Side-chain swaps in a minibinder against a Terrabacteria growth inhibitor

The target is a growth inhibitor from the Terrabacteria group, or possibly one domain of it: MFRPDLLSSRDVILVALPGHIPRRHEQQGNRPVIVIGLPWGEVRYPMLIVVPLTTQTGLWSRQNPSLYPCLEAGVGGLPQPSIVLLDQLRSIDPRRVLAYLGTLTPEQYIPIQSGLMQLCSQASIN

The starting minibinder is: SSRQFEKYLDTVDPNDTDNVEQVEDLITNSIIYLLAAIAEISSNPGVSQETKQKIRDHVQAIKEALEDQKSSKKIKAVVKTGKALARAMQ

The predicted pose of the binder on its target:
């Protein structure tokens, strides 16, 4: 009995994302994302903070695995091995949520938190 | 906003480390705020070294809490350094 207004960190959901980065020109922009968090302050779900997933891999994902953690098939309800795109963290309107896929365990979520921390450290270098 | 993040931190009970979701939310929200603060500072080259040090302190506290999320001492450090940064950014 999962409702979109009850989403929390570590949830994996399917969302409608217009104009996302991948070069796939599919008819629909439906993509799995991981819920990272919610806006601070009063408890509301006006926006969700998410990171998208892709099944596309390459040298870029292998050379920077902290920024692009890999999740095995079945993790979070994902049917295929997937790459987490931590550098594409974004907010979305909860009305874009199409389905709940699963939830990461705390252990599965730690690399995502660590990768976000690495992103913070790298941003301050320039 | 920084004021909103400070108010959020006031709601966290750092002694209740058995509340796994509260600890996860604290760490995640602290990282999100940190990213926003770094982006704001990157667009403003006149930011003081004192403010930059508060960023580094918060980074270190978050890293240590990630290593031991049941330590109330380390969770308190995330709250303390987060408040200091939020106040400096106001």
């Amino acid at each position: 009995m999962f409702r979109p207004d009850l989403l929390s960190s570590r949830d994996v959901i399917l969302v409608a994302l217009p104009g996302h980065i991948p070069r796939r020109h599919e008819q629909q922009g439906n993509r799995p994302v991981i819920v990272i968090g919610l806006p601070w302050g009063e408890v509301r779900y006006p926006m969700l903070i998410v990171v998208p997933l892709t099944t596309q891999t390459g040298l870029w994902s292998r050379q920077n695995p902290s920024l692009y953690p890999c999740l095995e098939a079945g993790v979070g309800g994902l049917p295929q091995p997937s790459i987490v795109l931590l550098d594409q963290l974004r907010s979305i309107d909860p009305r874009r949520v199409l389905a709940y896929l699963g939830t990461l365990t705390p252990e599965q979520y730690i690399p995502i938190q660590s990768g976000l921390m690495q992103l913070c450290s790298q941003a301050s270098i320039n | 906003s920084s004021r909103q993040f400070e108010k959020y931190l006031d709601t966290v009970d750092p002694n209740d480390t058995d509340n796994v979701e509260q600890v996860e939310d604290l760490i995640t929200n602290s990282i999100i705020y940190l990213l926003a603060a770094i982006a704001e500072i990157s667009s403003n080259p006149g930011v003081s070294q004192e403010t930059k040090q508060k960023i580094r302190d918060h980074v270190q506290a978050i890293k240590e809490a990630l290593e031991d999320q049941k330590s109330s001492k380390k969770i308190k450090a995330v709250v303390k350094t987060g408040k200091a940064l939020a106040r400096a950014m106001q």

All structures and binding effects described here are predictions, not measurements.

The first design makes the binder swap Gln4Tyr in helix 1, where glutamine grazes target Trp40 and Gly41. Computed binding is about level. Tyrosine lies against both residues and target Glu42, but binder Tyr8 loses Trp40, so one contact may simply replace another. The starting sequence remains the parent, the design on which further swaps are made.

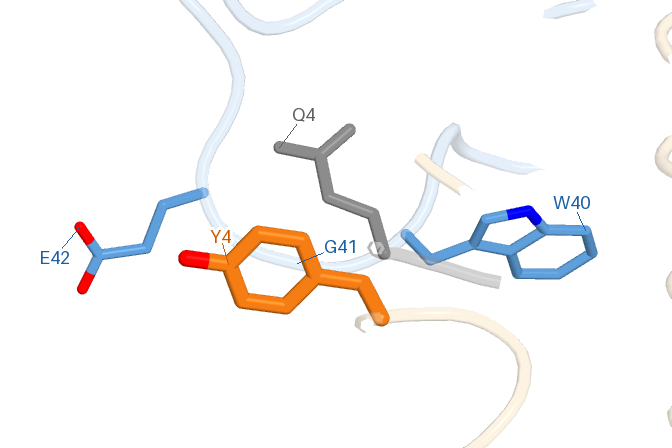
Gln4Tyr beside target Trp40, Gly41 and Glu42, with the old side chain gray, the new one orange and target residues blue. Throughout, dashed lines are the polar contacts of just the one model drawn; the discussion ignores those that don't recur across predictions.

Asn29Phe and Leu66Ser replace a helix 2 residue resting on target Trp40 and a helix 3 residue resting on target Gln113 and Met117. The predicted effect is negative, and the parent stays. The complex cannot be modelled reliably, so contacts do not reveal which swap is responsible.

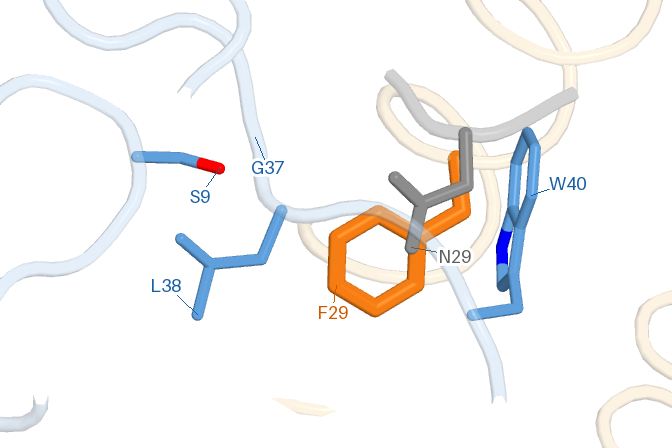
Asn29Phe near target Ser9, Gly37 and Trp40.

The next design pairs Ile32Leu in helix 2 with Val59Lys in helix 3. The isoleucine packs against target Ile36, Trp40 and Ile49, while the valine brushes target Met117 and Ser121. Computed binding goes up, and this design becomes the parent. Leu32 keeps Ile36 and Ile49 and trades Trp40 for target Leu89, whereas Lys59 makes only light contacts. Leucine may fit this aliphatic patch better, though neither swap is tested alone.

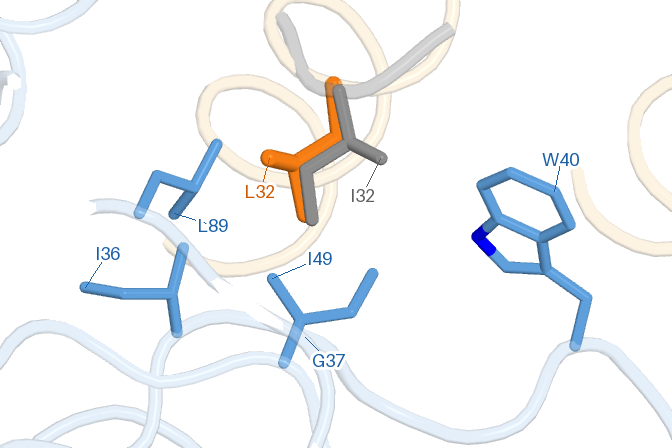
Ile32Leu among target Ile36, Trp40, Ile49 and Leu89.

Glu24Arg changes a helix 2 glutamate that forms a salt bridge with target Arg10 and leans on target Tyr109. Computed binding goes down, and the swap is dropped. Arginine touches the same two residues but brings its positive charge close to Arg10, making repulsion a likely cause.

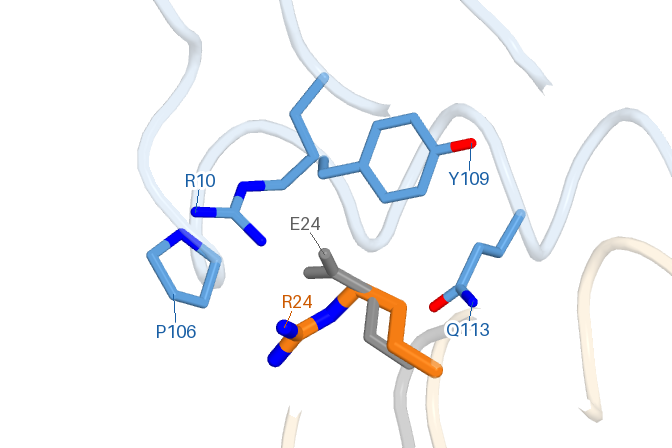
Glu24Arg beside target Arg10 and Tyr109.

Gln4Val and Gln69Leu alter two marginal contacts, one from helix 1 to target Trp40 and Val43, the other from a loop to target Ile110 and Gln113. The predicted effect is strongly negative, and neither is kept. No dependable binding arrangement emerges, and the faint original contacts do not explain so large a loss.

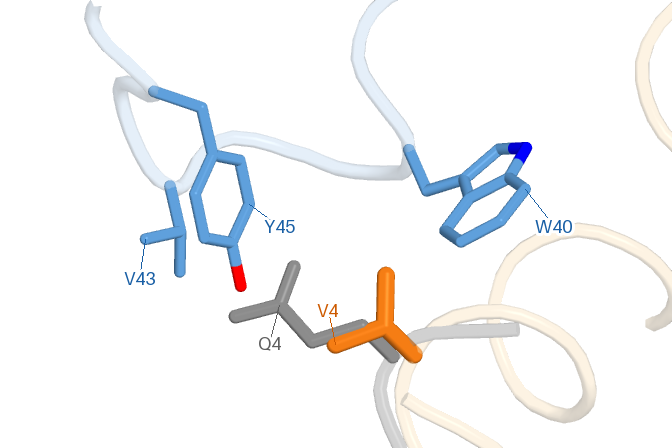
Gln4Val overlaid on the parent's pose, near target Trp40, Val43 and Tyr45.

Ile31Tyr comes with Lys59Ile. In helix 2, Ile31 sits against target Gln113, Leu116 and Met117, while Lys59 skims the target from Met117 to Ser124. Computed binding goes down sharply, leaving the parent in place. The binder's placement becomes uncertain. Tyrosine may be too large to lie against the target helix, although Lys59Ile could also contribute.

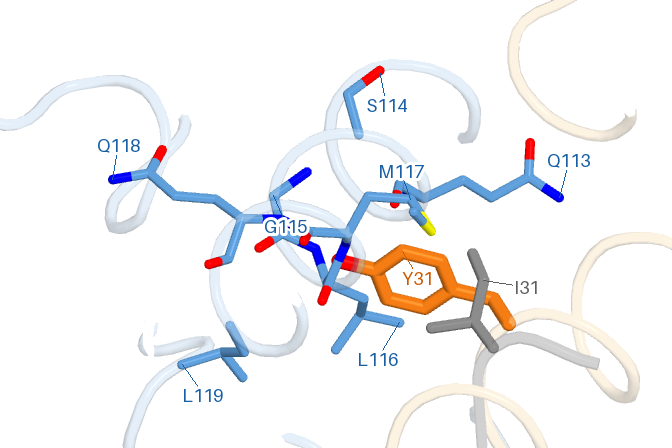
Ile31Tyr overlaid on the parent's pose, near target Gln113, Leu116 and Met117.

Glu24Tyr replaces the salt-bridge partner of target Arg10, and Leu34Val shortens a helix 2 side chain touching target Cys120. Their predicted effect is negative, so both are set aside. Tyr24 meets target Pro106 and Gln113 instead of Arg10 and Tyr109, Val34 still reaches Cys120, and binder Leu32 loses target Ile49. A bulky ring at position 24 may shift the helix, but the valine's share is unknown.

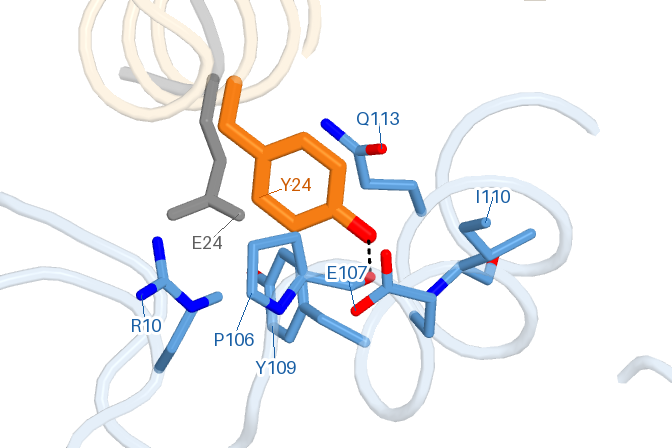
Glu24Tyr with target Arg10, Pro106, Tyr109 and Gln113.

Another design combines Gln4Leu, Thr28Asn and Lys52Phe. Gln4 lightly touches target Trp40 and Val43, Thr28 in helix 2 rests on target Ile36 and hydrogen-bonds to Tyr109 and Gln113, and Lys52 in helix 3 lies on target Ile125. Computed binding hardly moves, and the parent is retained. Asn28 bonds to Tyr109 and the Ile36 backbone, Leu4 grazes Trp40, and Phe52 keeps Ile125. The replacements appear to do comparable work.

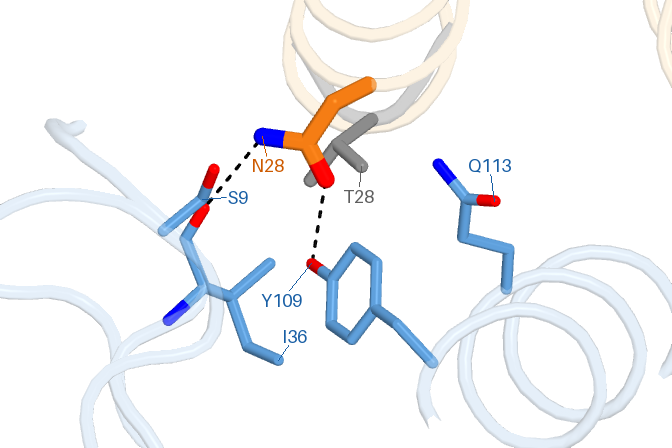
Thr28Asn with target Ile36, Tyr109 and Gln113.

Ile41Ala trims a helix 2 residue that only just reaches target Ile125. The predicted effect is neutral, and the swap is not adopted. Alanine has no lasting target contact, which suggests that this position contributes little.

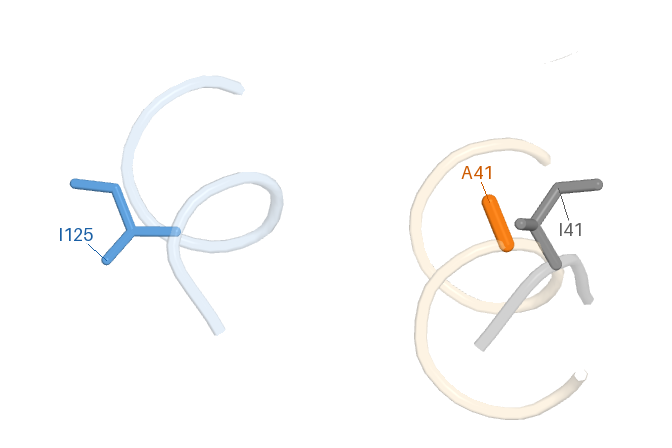
Ile41Ala near target Ile125.

Thr28Gln lengthens the polar side chain among target Ile36, Tyr109 and Gln113. Computed binding goes down, so threonine stays. Glutamine keeps all three partners and adds a hydrogen bond to the Ile36 backbone, yet binder Glu24 loses its packing on target Arg10 and Tyr109 and its backbone bond to Gln113. The extra length probably displaces the neighbouring helical turn.

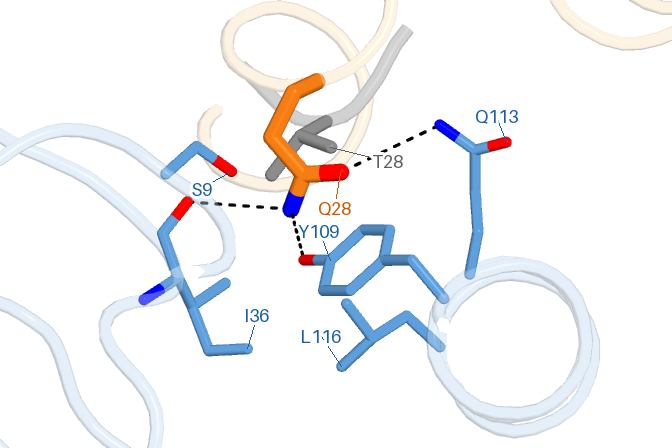
Thr28Gln with target Ile36, Tyr109 and Gln113.

Glu24Ser puts a small, uncharged residue in place of the glutamate that contacts target Arg10 and Tyr109. The predicted effect is strongly positive, giving a new parent. Serine fits against target Pro106 and adds a hydrogen bond to Gln113 alongside the existing backbone one, while binder Asp25 takes over the salt bridge to Arg10. The smaller side chain plausibly lets the helix settle without leaving that charge unpaired.

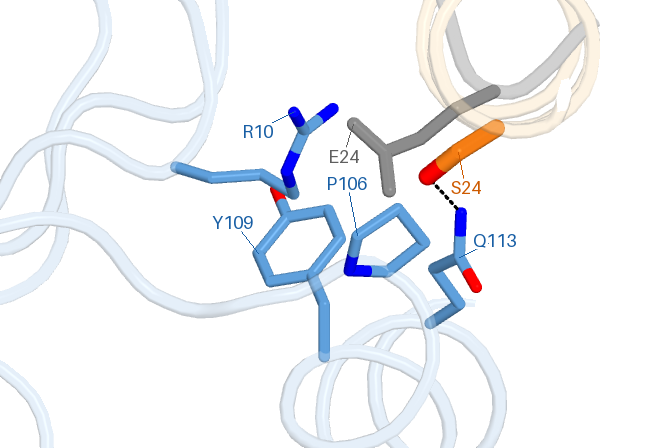
Glu24Ser with target Arg10, Pro106 and Gln113.

Gln4Tyr and Leu66Ser are now tried together. In this parent, Gln4 hydrogen-bonds to the backbone of target Glu42, and Leu66 lies against target Gln113 and Ser114. Computed binding goes down steeply, and the pair is discarded. Tyr4 rests on target Trp40 without that bond, and Ser66 has no stable target contact. Since Gln4Tyr alone is neutral in the starting design, losing the leucine is the likelier cause, though the parents differ.

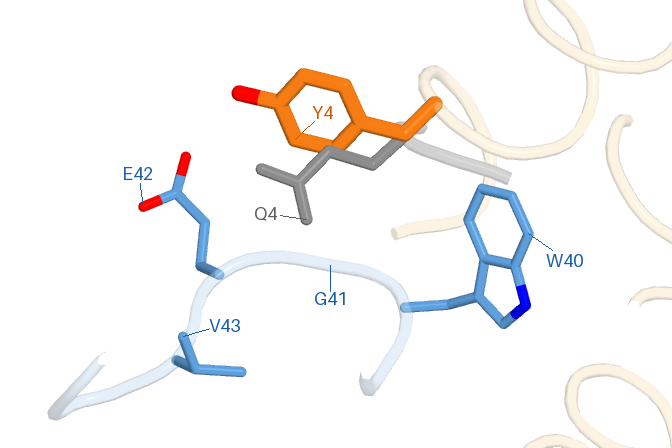
Gln4Tyr beside target Trp40, Glu42 and Val43.

Ser1Phe, Ile38Arg and Lys59Ile make up the next design. The terminal Ser1 brushes target Trp40, Ile38 in helix 2 packs against target Cys120 and Ala123, and Lys59 skims target Met117, Cys120 and Ser121. A large negative effect is predicted, and the parent stands. On the target, Phe1 covers Trp40 and Gly41, Ile59 meets Met117, and Arg38 leaves Cys120 while bonding to the Ala123 backbone. Binder Leu35 also loses target Leu119. Placing a charge on this nonpolar patch may be costly, but the three effects cannot be separated.

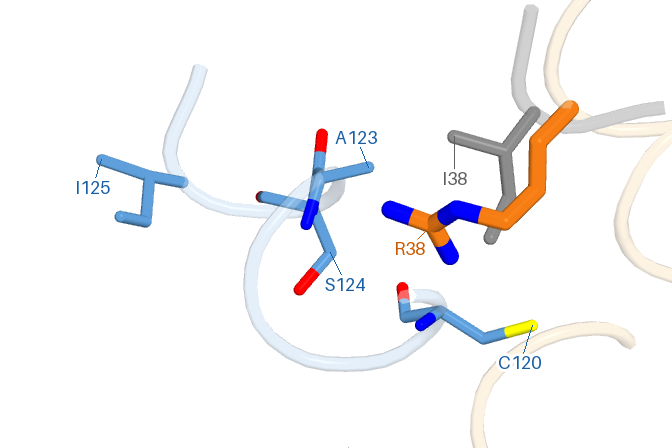
Ile38Arg with target Cys120, Ala123 and Ser124.

Ile31Leu and Ser42Arg in helix 2 accompany Ile62Thr in helix 3. Ile31 contacts target Gln113, Leu116 and Met117, Ile62 also touches Met117, and Ser42 has no regular target partner. Computed binding goes up, and all three pass into the parent. Leu31 and Thr62 keep their predecessors' partners, while Arg42 hydrogen-bonds to the backbone of target Ser124. Binder Ile38 and Lys52 gain target Ile125 and Asn126, respectively. A better hold on the target's C-terminal loop may explain the gain, although no single swap can be credited.

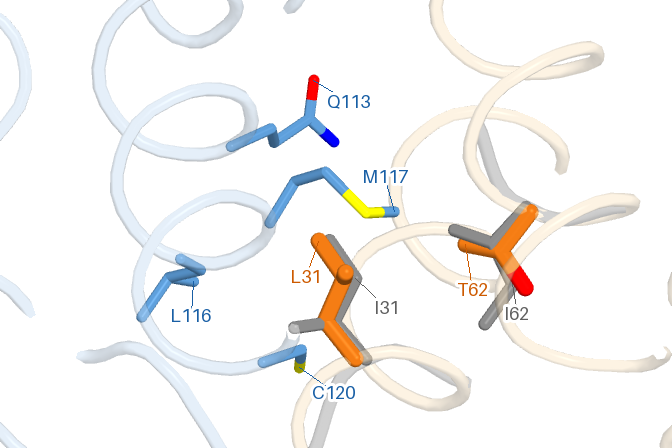
Ile31Leu and Ile62Thr with target Gln113, Leu116 and Met117.

Lys59Met and Thr62Val replace a lysine now bonded to the backbone of target Cys120 and a threonine resting on target Met117. Predicted binding is essentially unchanged, as is the choice of parent. Met59 packs against both target residues, while Val62 scarcely reaches Met117, so gains and losses may cancel.

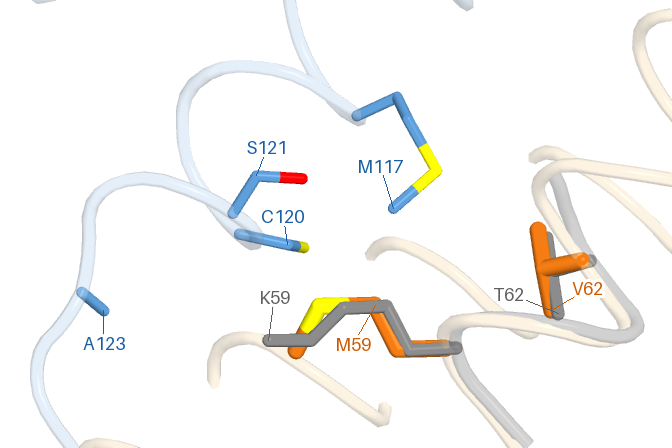
Lys59Met and Thr62Val near target Met117 and Cys120.

Thr28Tyr is paired with Gln49Ser. Thr28 sits on target Ile36 and Tyr109 and bonds to Gln113, while Gln49 in helix 3 grazes target Asn126. The predicted effect is strongly negative, and both are rejected. No reliable complex is available to inspect, but crowding by the ring would agree with the earlier loss from glutamine at position 28.

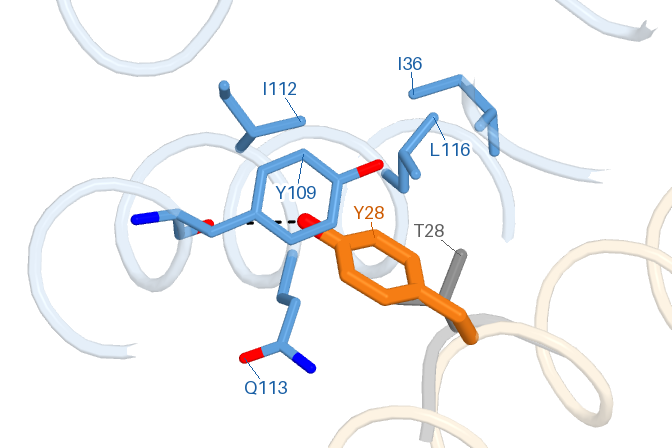
Thr28Tyr among target Ile36, Tyr109 and Gln113.

Thr28Tyr is also combined with Glu21Asp, which shortens a helix 2 residue salt-bridged to target Arg10. Computed binding goes far down, and the parent is kept. Again the binder cannot be placed with confidence. Tyr28, common to both designs, is the likeliest cause, though it is never tested alone.

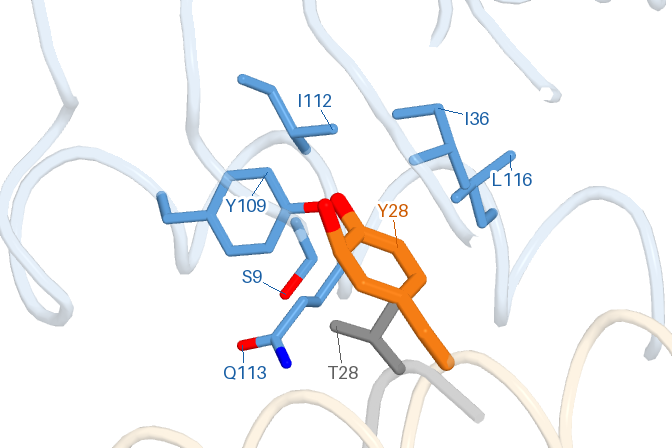
Thr28Tyr near target Ser9, Ile36, Tyr109 and Leu116.

The best design overall carries Glu24Ser, Ile31Leu, Ile32Leu, Ser42Arg, Val59Lys and Ile62Thr, and its predicted binding is far above that of the start: SSRQFEKYLDTVDPNDTDNVEQVSDLITNSLLYLLAAIAEIRSNPGVSQETKQKIRDHKQATKEALEDQKSSKKIKAVVKTGKALARAMQ

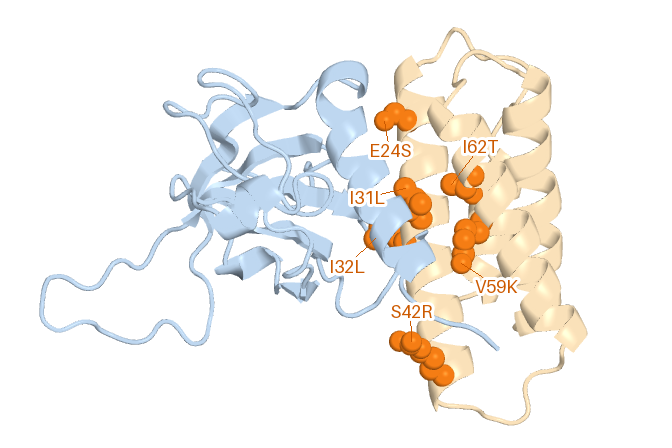
The final complex, with the target pale blue, the binder pale orange and side chains that differ from the start as orange spheres.

The predictions favor a binder whose helix 2 carries the interface with aliphatic side chains: Leu31 on target Leu116 and Met117, Leu32 on target Ile36, and Leu34, Leu35 and Ile38 around target Cys120. Binder Phe5, Tyr8, Asn29 and Tyr33 surround target Trp40. Near target Gln113, small hydrogen-bonding residues are preferred, with serine at binder position 24 the clearest case and threonine, or perhaps asparagine, at 28. The binder's acidic Glu21 and Asp25 pair with target Arg10.

The predictions disfavor arginine at position 24 and glutamine at 28. Less certainly, because the evidence comes from combined swaps, they favor keeping Leu66 and reaching the target's C-terminal loop with Arg42, and they argue against tyrosine at 24, 28 or 31 and arginine at 38.